Biochemist: The target is the copper chaperone PCu(A)C from Flavobacteriaceae: MTMKKTIATIILWIAFIGVSHAQEGTLFDYQIQKLDSVNYEMQFQLFNTANVQFIEVKFLEQGNELAMNVASLNQKKDGKFYLSCDGDEKMVSPGEMTMNFTHDFGMLQEHSVMVRLLDKDFNLIDSYQKVIEY

The starting binder is this nanobody, numbered sequentially: EVQLVESGGGVVQPGGSLRLSCAASGFTFEVLRMSWVRQAPGKGPEWVSSINGDGSRTYYADSVKGRFTISRDNSKNTLYLQMNSLRPEDTALYYCAREERRDGETVYKSSQGTLVTVSS

A model of the two together, with the target as the first chain:
């Protein structure tokens, strides 16, 4: 129940923030799962992959950046998508991707999470920020 | 005109070290986050490291933590990457990138990168 409610809330927030200015740029839905004391997995979907090269995810506490990771998304000549992160590359569907984080957040039970979608030249395509509770 | 010019690449044996530099001009360097990105042959780009404008915060991909150190000298408008304990899988074209700053600003990238080859 809580996970389904959290997912619905995340989807609504993303769609609402993006709808008025970026109808074609309502770009993704995501959730974050804590796997153990320091390991987290973000699951996400890109609804529009046009020009997206980097997916930057930052964890914030009162404006302070606690952790950051960046994945790259590439479409190879076979027409398939590959996600590269932390020295690993795997074949993915843009509608079902994952990205991992390792960081000791201590006693924090929620984070402000910022996601930036960037093109090959690090130009901003779109950005999102919301609170994720664990 | 925004310019980023990388240097310091070369051929080195496994376990060796290199120091990369990125000379920046044409923008207010000290207020922007800077990043290193690498691209190995036949693979897509991979983010390596970032540093905020005043240098107080640094971030690393897990694959390079403990081996690479990002730094900047704002008086020289220069970004650095110290690479230690190099491995064959670090072989790539390395380039620096700046943070996109604001709406309407056209970002011009003319970076050619600097090649690092780690091999026996």
């Amino acid at each position: 129940m809580t996970m389904k409610k959290t997912i619905a809330t995340i989807i609504l927030w993303i769609a609402f923030i993006g709808v008025s200015h970026a109808q074609e740029g309502t770009l993704f839905d995501y959730q974050i799962q804590k796997l153990d004391s320091v390991n987290y997995e973000m699951q996400f979907q890109l609804f529009n992959t046009a020009n997206v090269q980097f997916i930057e995810v930052k964890f914030l506490e009162q404006g302070n950046e606690l952790a950051m990771n960046v994945a790259s998304l590439n479409q190879k000549k076979d027409g398939k998508f590959y996600l590269s992160c932390d020295g690993d590359e795997k074949m993915v569907s843009p509608g079902e991707m994952t990205m991992n984080f390792t960081h000791d957040f201590g006693m924090l039970q929620e984070h402000s999470v910022m996601v930036r979608l960037l093109d090959k030249d690090f130009n901003l395509i779109d950005s999102y920020q919301k609170v994720i509770e664990y | 005109e925004v310019q980023l010019v990388e240097s310091g690449g070369g051929v080195v044996q496994p376990g060796g070290s290199l120091r990369l530099s990125c000379a920046a001009s044409g923008f207010t360097f000290e207020v922007l986050r800077m990043s290193w990105v690498r691209q190995a042959p036949g693979k897509g780009p991979e983010w390596v490291s970032s540093i905020n404008g005043d240098g107080s915060r640094t971030y690393y991909a897990d694959s390079v933590k403990g081996r690479f150190t990002i730094s900047r000298d704002n008086s020289k408008n220069t970004l650095y990457l110290q690479m230690n304990s190099l491995r064959p899988e670090d072989t790539a074209l390395y380039y620096c990138a700046r943070e996109e700053r604001r709406d309407g600003e056209t970002v011009y990238k003319s970076s050619q990168g600097t090649l690092v080859t780690v091999s026996s």

Structural biologist: All structures and binding changes here are computed predictions, not measurements.

Biochemist: Say we mutate the binder from Y to N at position 59 and V to W at position 107. Gain, loss, or no real change?

Structural biologist: A large predicted loss. Originally, Y59 hydrogen-bonds to target E65 and lies against A67 and M68, while V107 rests on target N123. The variant cannot be placed reliably, so its contacts are unknown.

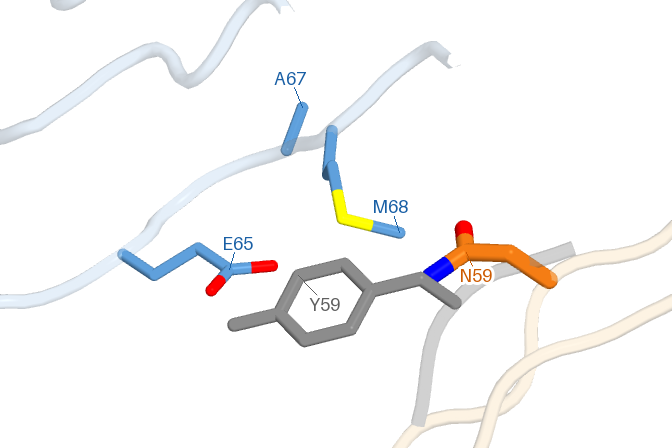
Y to N at position 59 beside target E65, A67 and M68, with the old side chain gray, the new one orange and target residues blue. Only one of the repeated predictions is pictured each time, with dashes for its possible hydrogen bonds; a bond that most other predictions lack is treated as absent in the text.

Biochemist: What would you expect from R to K at position 33, S to M at 35, E to Y at 100 and K to H at 109?

Structural biologist: Expect much weaker binding. R33 forms a salt bridge with target E65, and the other three original residues contact the target's D121 to L124 loop. No dependable complex emerges to show which mutation matters.

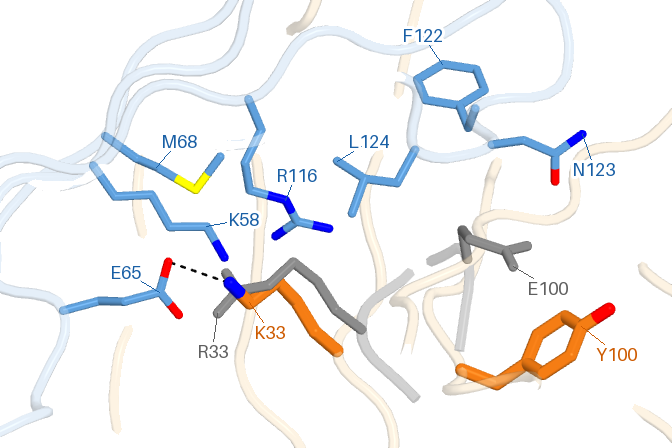
R to K at position 33 and E to Y at 100, near target K58, E65 and F122.

Biochemist: Does a variant with R to I at position 33 and K to D at 109 retain less affinity?

Structural biologist: Yes, far less is predicted, and its placement is uncertain. Isoleucine cannot keep the salt bridge to target E65, and aspartate might repel target D121.

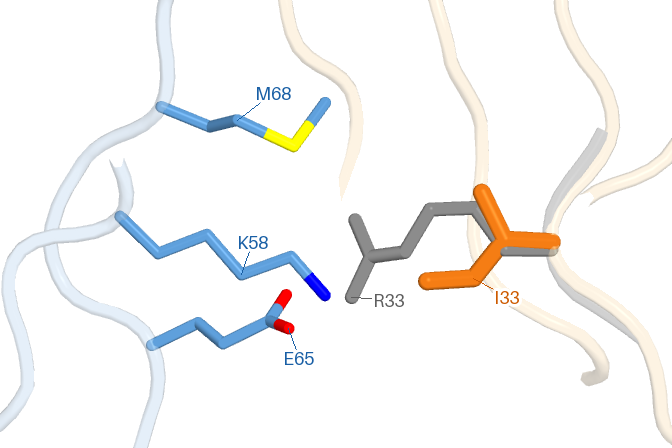
R to I at position 33, with target K58, E65 and M68.

Biochemist: Would S to D at position 35, S to T at 50 and E to Q at 99 be preferred?

Structural biologist: No, the starting design is predicted to bind better. T50 gains packing against target M68, but D35 only grazes target F122. Position 99 trades its salt bridge with target R116 for hydrogen bonds to E56 and R116, possibly a poor exchange.

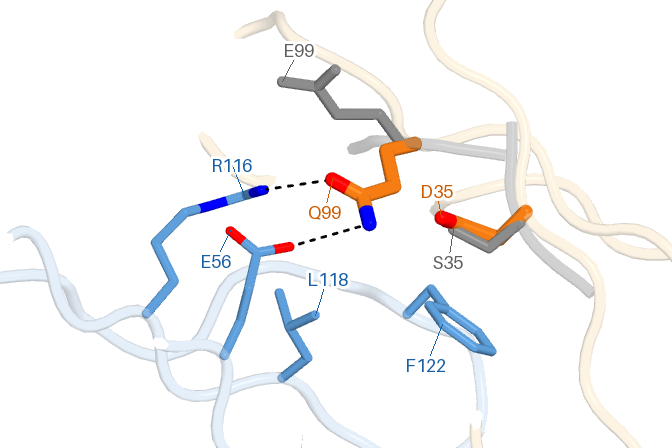
E to Q at position 99 and S to D at 35, with target E56, R116 and F122.

Biochemist: Do S to L at position 35, S to M at 50 and R to M at 57 give better affinity?

Structural biologist: No, far poorer predicted affinity, with no trustworthy arrangement. Methionine cannot reproduce R57's hydrogen bond to the target's E65 backbone, and enlarging both serines may crowd target F122 and M68.

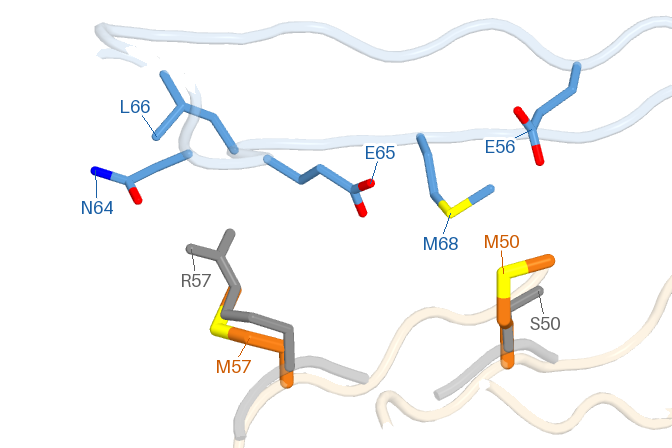
S to M at position 50 and R to M at 57, near target E65 and M68.

Biochemist: Say we introduce R to Q at position 33, G to N at 104, V to R at 107 and Y to G at 108. Gain, loss, or no change?

Structural biologist: A predicted gain, making this the running best. R33 paired with target E65 but sat near the positive K58. Neutral Q33 hydrogen-bonds to target E56 and K58 and leans on M68, plausibly relieving repulsion. G108's backbone bonds to target N123, whereas Y108 had no stable contact. Position 107 still meets target N123, and 104 stays unengaged. No single mutation can take the credit.

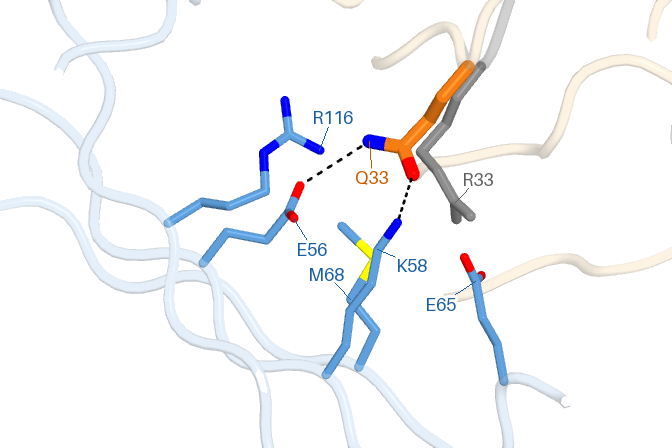
R to Q at position 33, among target E56, K58, E65 and M68.

Biochemist: What would you expect from V to I at position 31 and R to K at 57?

Structural biologist: Expect stronger binding, probably, so both carry forward. Position 31 has no lasting target contact either way. K57 keeps the hydrogen bond to the target's E65 backbone but drops arginine's bond to L66. These contacts don't explain the gain.

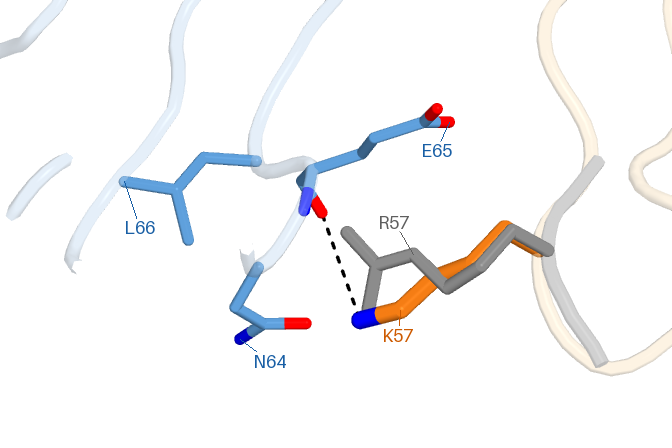
R to K at position 57, beside target N64, E65 and L66.

Biochemist: With M to D at position 34, T to A at 58 and T to I at 106, is there less affinity than in the running best?

Structural biologist: No, more is predicted, and this becomes the running best. Positions 34 and 58 remain without steady target contacts, and I106 now just brushes target L124, so the effect may be indirect. Binder K109 gains a backbone-to-backbone hydrogen bond with target D121. Against that, Q33 loses its bond to target K58, E100 loses contacts with target N123 and L124, and E99 approaches the target's similarly charged E56.

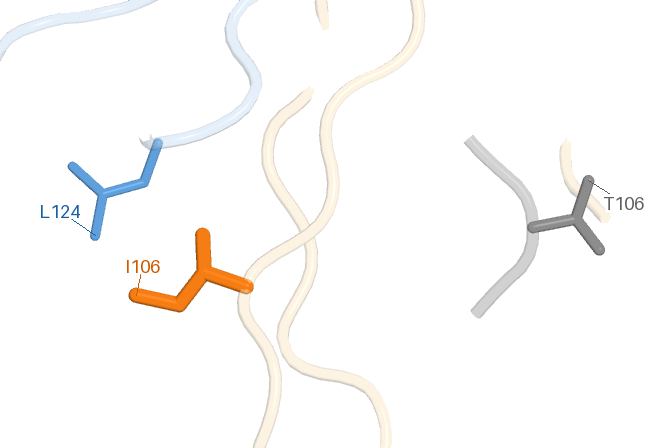
T to I at position 106 near target L124, with the old binder laid onto the new pose.

Biochemist: Would Y to I at position 59, E to F at 99 and R to L at 107 be preferred?

Structural biologist: No, the running best is predicted to bind far better. The variant has no reliable placement, but its hydrophobic replacements cannot supply Y59's hydrogen bond to target E65 or E99's salt bridge to target R116. R107 had little contact to lose.

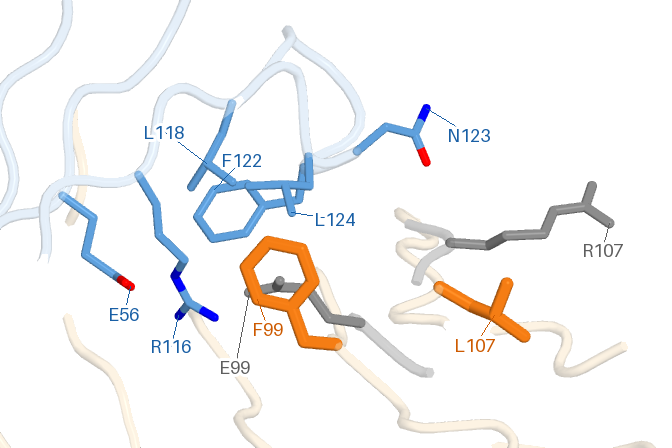
E to F at position 99 and R to L at 107, near target R116, F122 and N123.

Biochemist: Do N to L at position 52, Y to M at 59 and G to N at 108 improve affinity?

Structural biologist: No, modelled affinity falls sharply. L52 gains packing on target E65, while M59 keeps target M68 but loses E65 and A67. N108 lies against target F122 and N123, bonding to F122's backbone in place of glycine's bond to N123. Binder K57 and K109 also lose their bonds to the target's backbone, which the added packing apparently cannot offset.

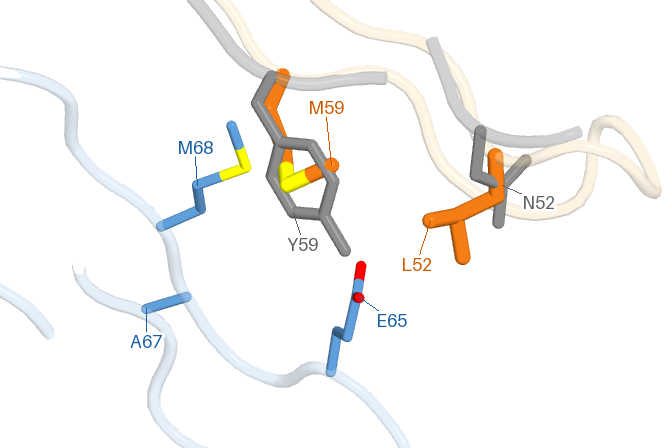
Y to M at position 59 and N to L at 52, with target E65, A67 and M68.

Biochemist: Say the trial is I to V at position 31, Q to R at 33, D to N at 103 and G to Y at 108. Gain, loss, or no change?

Structural biologist: A large computed loss. R33 regains its salt bridge with target E65 but sits near the positive K58 and R116. Y108 bonds to target R116 and covers F122 to L124, while binder S35 loses target F122 and K109 loses its backbone bond to target D121. Repulsion and altered loop packing could both contribute. Positions 31 and 103 stay unengaged.

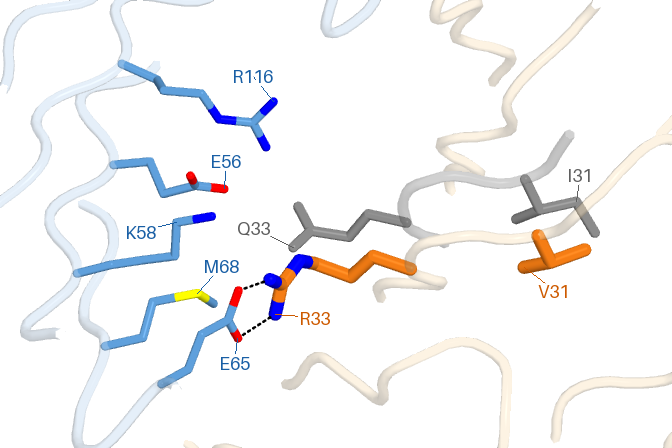
Q to R at position 33 and I to V at 31, with target K58, E65 and R116.

Biochemist: What would you expect from Q to Y at position 33, S to V at 50, N to K at 52 and Y to N at 59?

Structural biologist: Expect much weaker binding. Y33 bonds to target K58 but gives up E56 and M68. V50 gains packing against target M68, and K52 loses a faint contact with target E65. N59 merely skims target M68, probably being too short to replace tyrosine's contacts with E65 and A67.

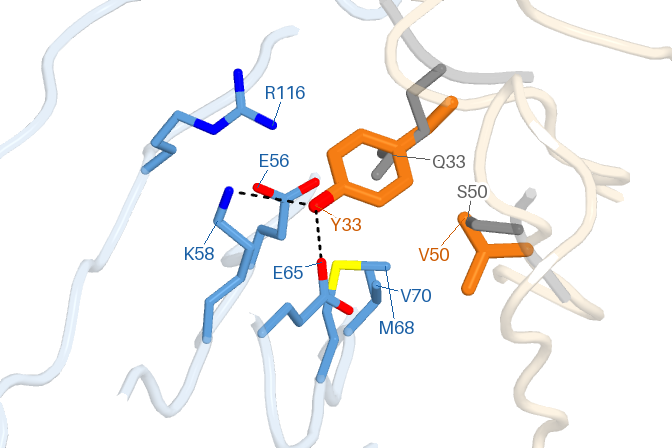
Q to Y at position 33 and S to V at 50, near target E56, K58 and M68.

Biochemist: Do Q to W at position 33, N to H at 52 and G to Y at 108 leave less affinity?

Structural biologist: Yes, far less in the prediction. W33 rests on target K58 and E65 without glutamine's bond to E56, and H52 makes no stable contact. Y108 presses against target F122 and N123, but the backbone bonds to N123 and D121 disappear, as does Y59's bond to target E65. The bulky rings may shift the binder.

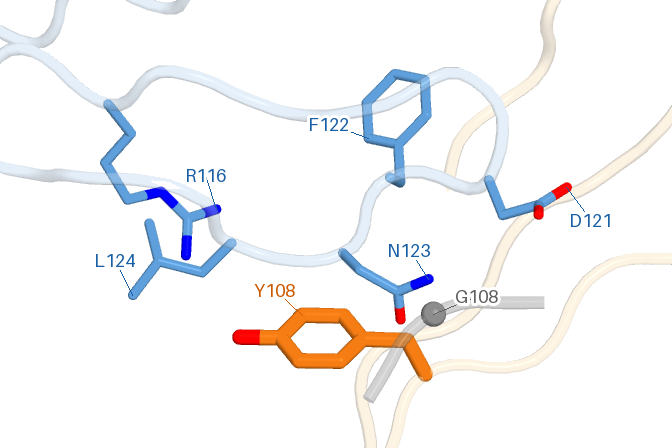
G to Y at position 108, beside target D121, F122 and N123.

Biochemist: Would R to E at position 107 and G to L at 108 be preferred?

Structural biologist: No, the running best has much better predicted binding. E107 loses a glancing contact with target N123. L108 sits against target F122 and N123 without glycine's hydrogen bond, and binder K57 and K109 lose their bonds to target E65 and D121. Again, packing at 108 seems a poor substitute for backbone bonding.

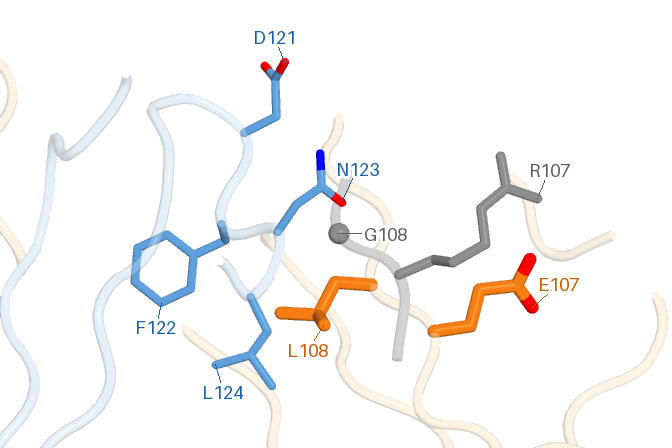
G to L at position 108 and R to E at 107, along target D121 to L124.

Biochemist: Do I to A at position 106 and R to S at 107 give better affinity?

Structural biologist: No, predicted affinity is about equal, so the running best stays. A106 loses a marginal touch on target L124, S107 grazes target N123 as arginine did, and Q33 regains its bond to target K58. Neither replaced side chain appears to contribute much.

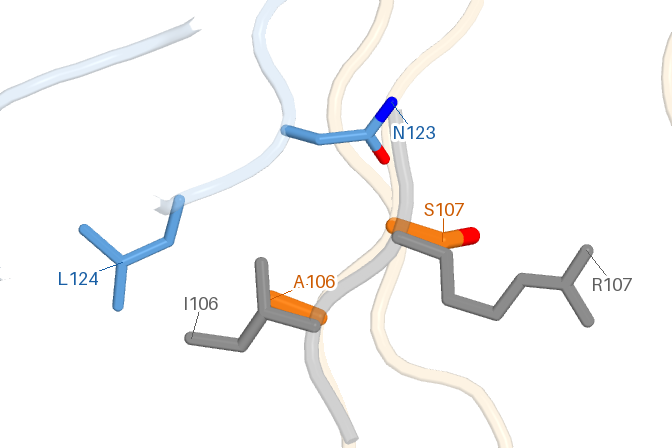
R to S at position 107 and I to A at 106, near target N123 and L124.

Biochemist: Say we make N to M at position 52, K to N at 57, E to D at 99 and G to D at 108. Gain, loss, or no change?

Structural biologist: A predicted loss. Position 52 remains marginal, and N57 loses the bond to the target's E65 backbone. The shorter D99 keeps the salt bridge to target R116 but not the packing on F122. D108 puts negative charge near target D121, perhaps explaining why binder K109 and S110 lose their bonds to that residue.

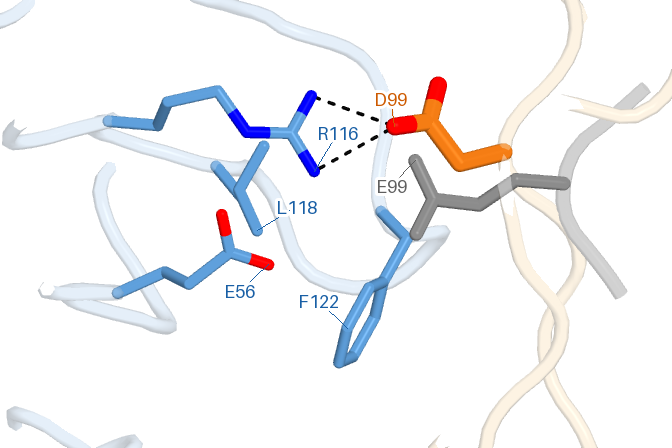
E to D at position 99, with target E56, R116 and F122.

Biochemist: What would you expect from Y to L at position 59, E to P at 99 and K to F at 109?

Structural biologist: Expect far weaker binding, with no credible complex to inspect. Leucine and proline lack the groups that engage target E65 and R116, and proline may distort the binder's backbone. Whether F109 keeps the backbone bond to target D121 is unknown.

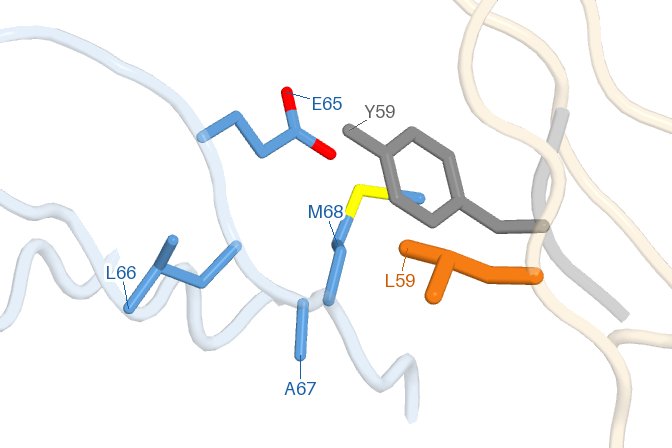
Y to L at position 59, beside target E65, A67 and M68.

Biochemist: Which design is best overall?

Structural biologist: The one carrying Q33, N104, R107 and G108, then I31 and K57, then D34, A58 and I106. It has a confidently modelled interface and is predicted to bind far better than the start: EVQLVESGGGVVQPGGSLRLSCAASGFTFEILQDSWVRQAPGKGPEWVSSINGDGSKAYYADSVKGRFTISRDNSKNTLYLQMNSLRPEDTALYYCAREERRDNEIRGKSSQGTLVTVSS

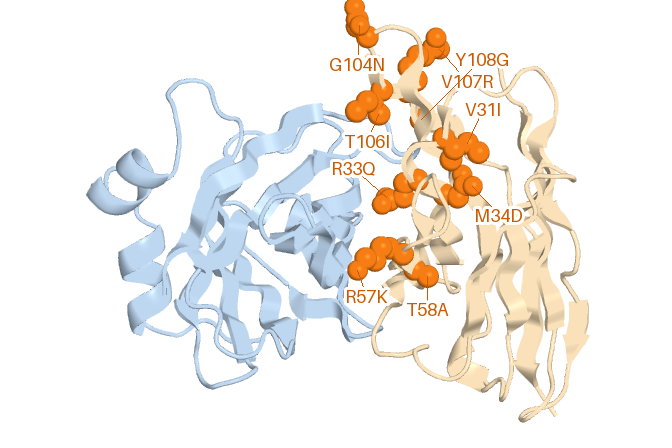
The final complex, with the target pale blue, the binder pale orange and side chains that differ from the start as orange spheres.

Biochemist: So what does this target want from a binder?

Structural biologist: The predictions favor a close backbone approach to the target's D121 to N123 stretch, with glycine at binder position 108 bonding to N123, and K109 and S110 bonding to D121. They favor neutral glutamine at 33 among the target's mixed charges, and lysine at 57 reaching the target's E65 backbone. Tyrosine at 59 offers both a hydroxyl for target E65 and a ring for A67 and M68, while glutamate at 99 reaches both target R116 and F122.

Compact binder residues S35, V37 and A97 also surround target F122. Binder P45 meets target Q53 and F54, W47 covers target M68 and V70, and E46, D62 and S63 engage the target's D86 and G87 loop. Of these, only S35 is ever varied.

The predictions argue against enlarging 35 or 108, replacing Y59 or E99, or putting positive or aromatic side chains at 33, whereas 106 and 107 tolerate smaller ones. Because the mutations come in groups, each preference is an inference, but together they favor preserving the hydrogen bonds over adding bulk.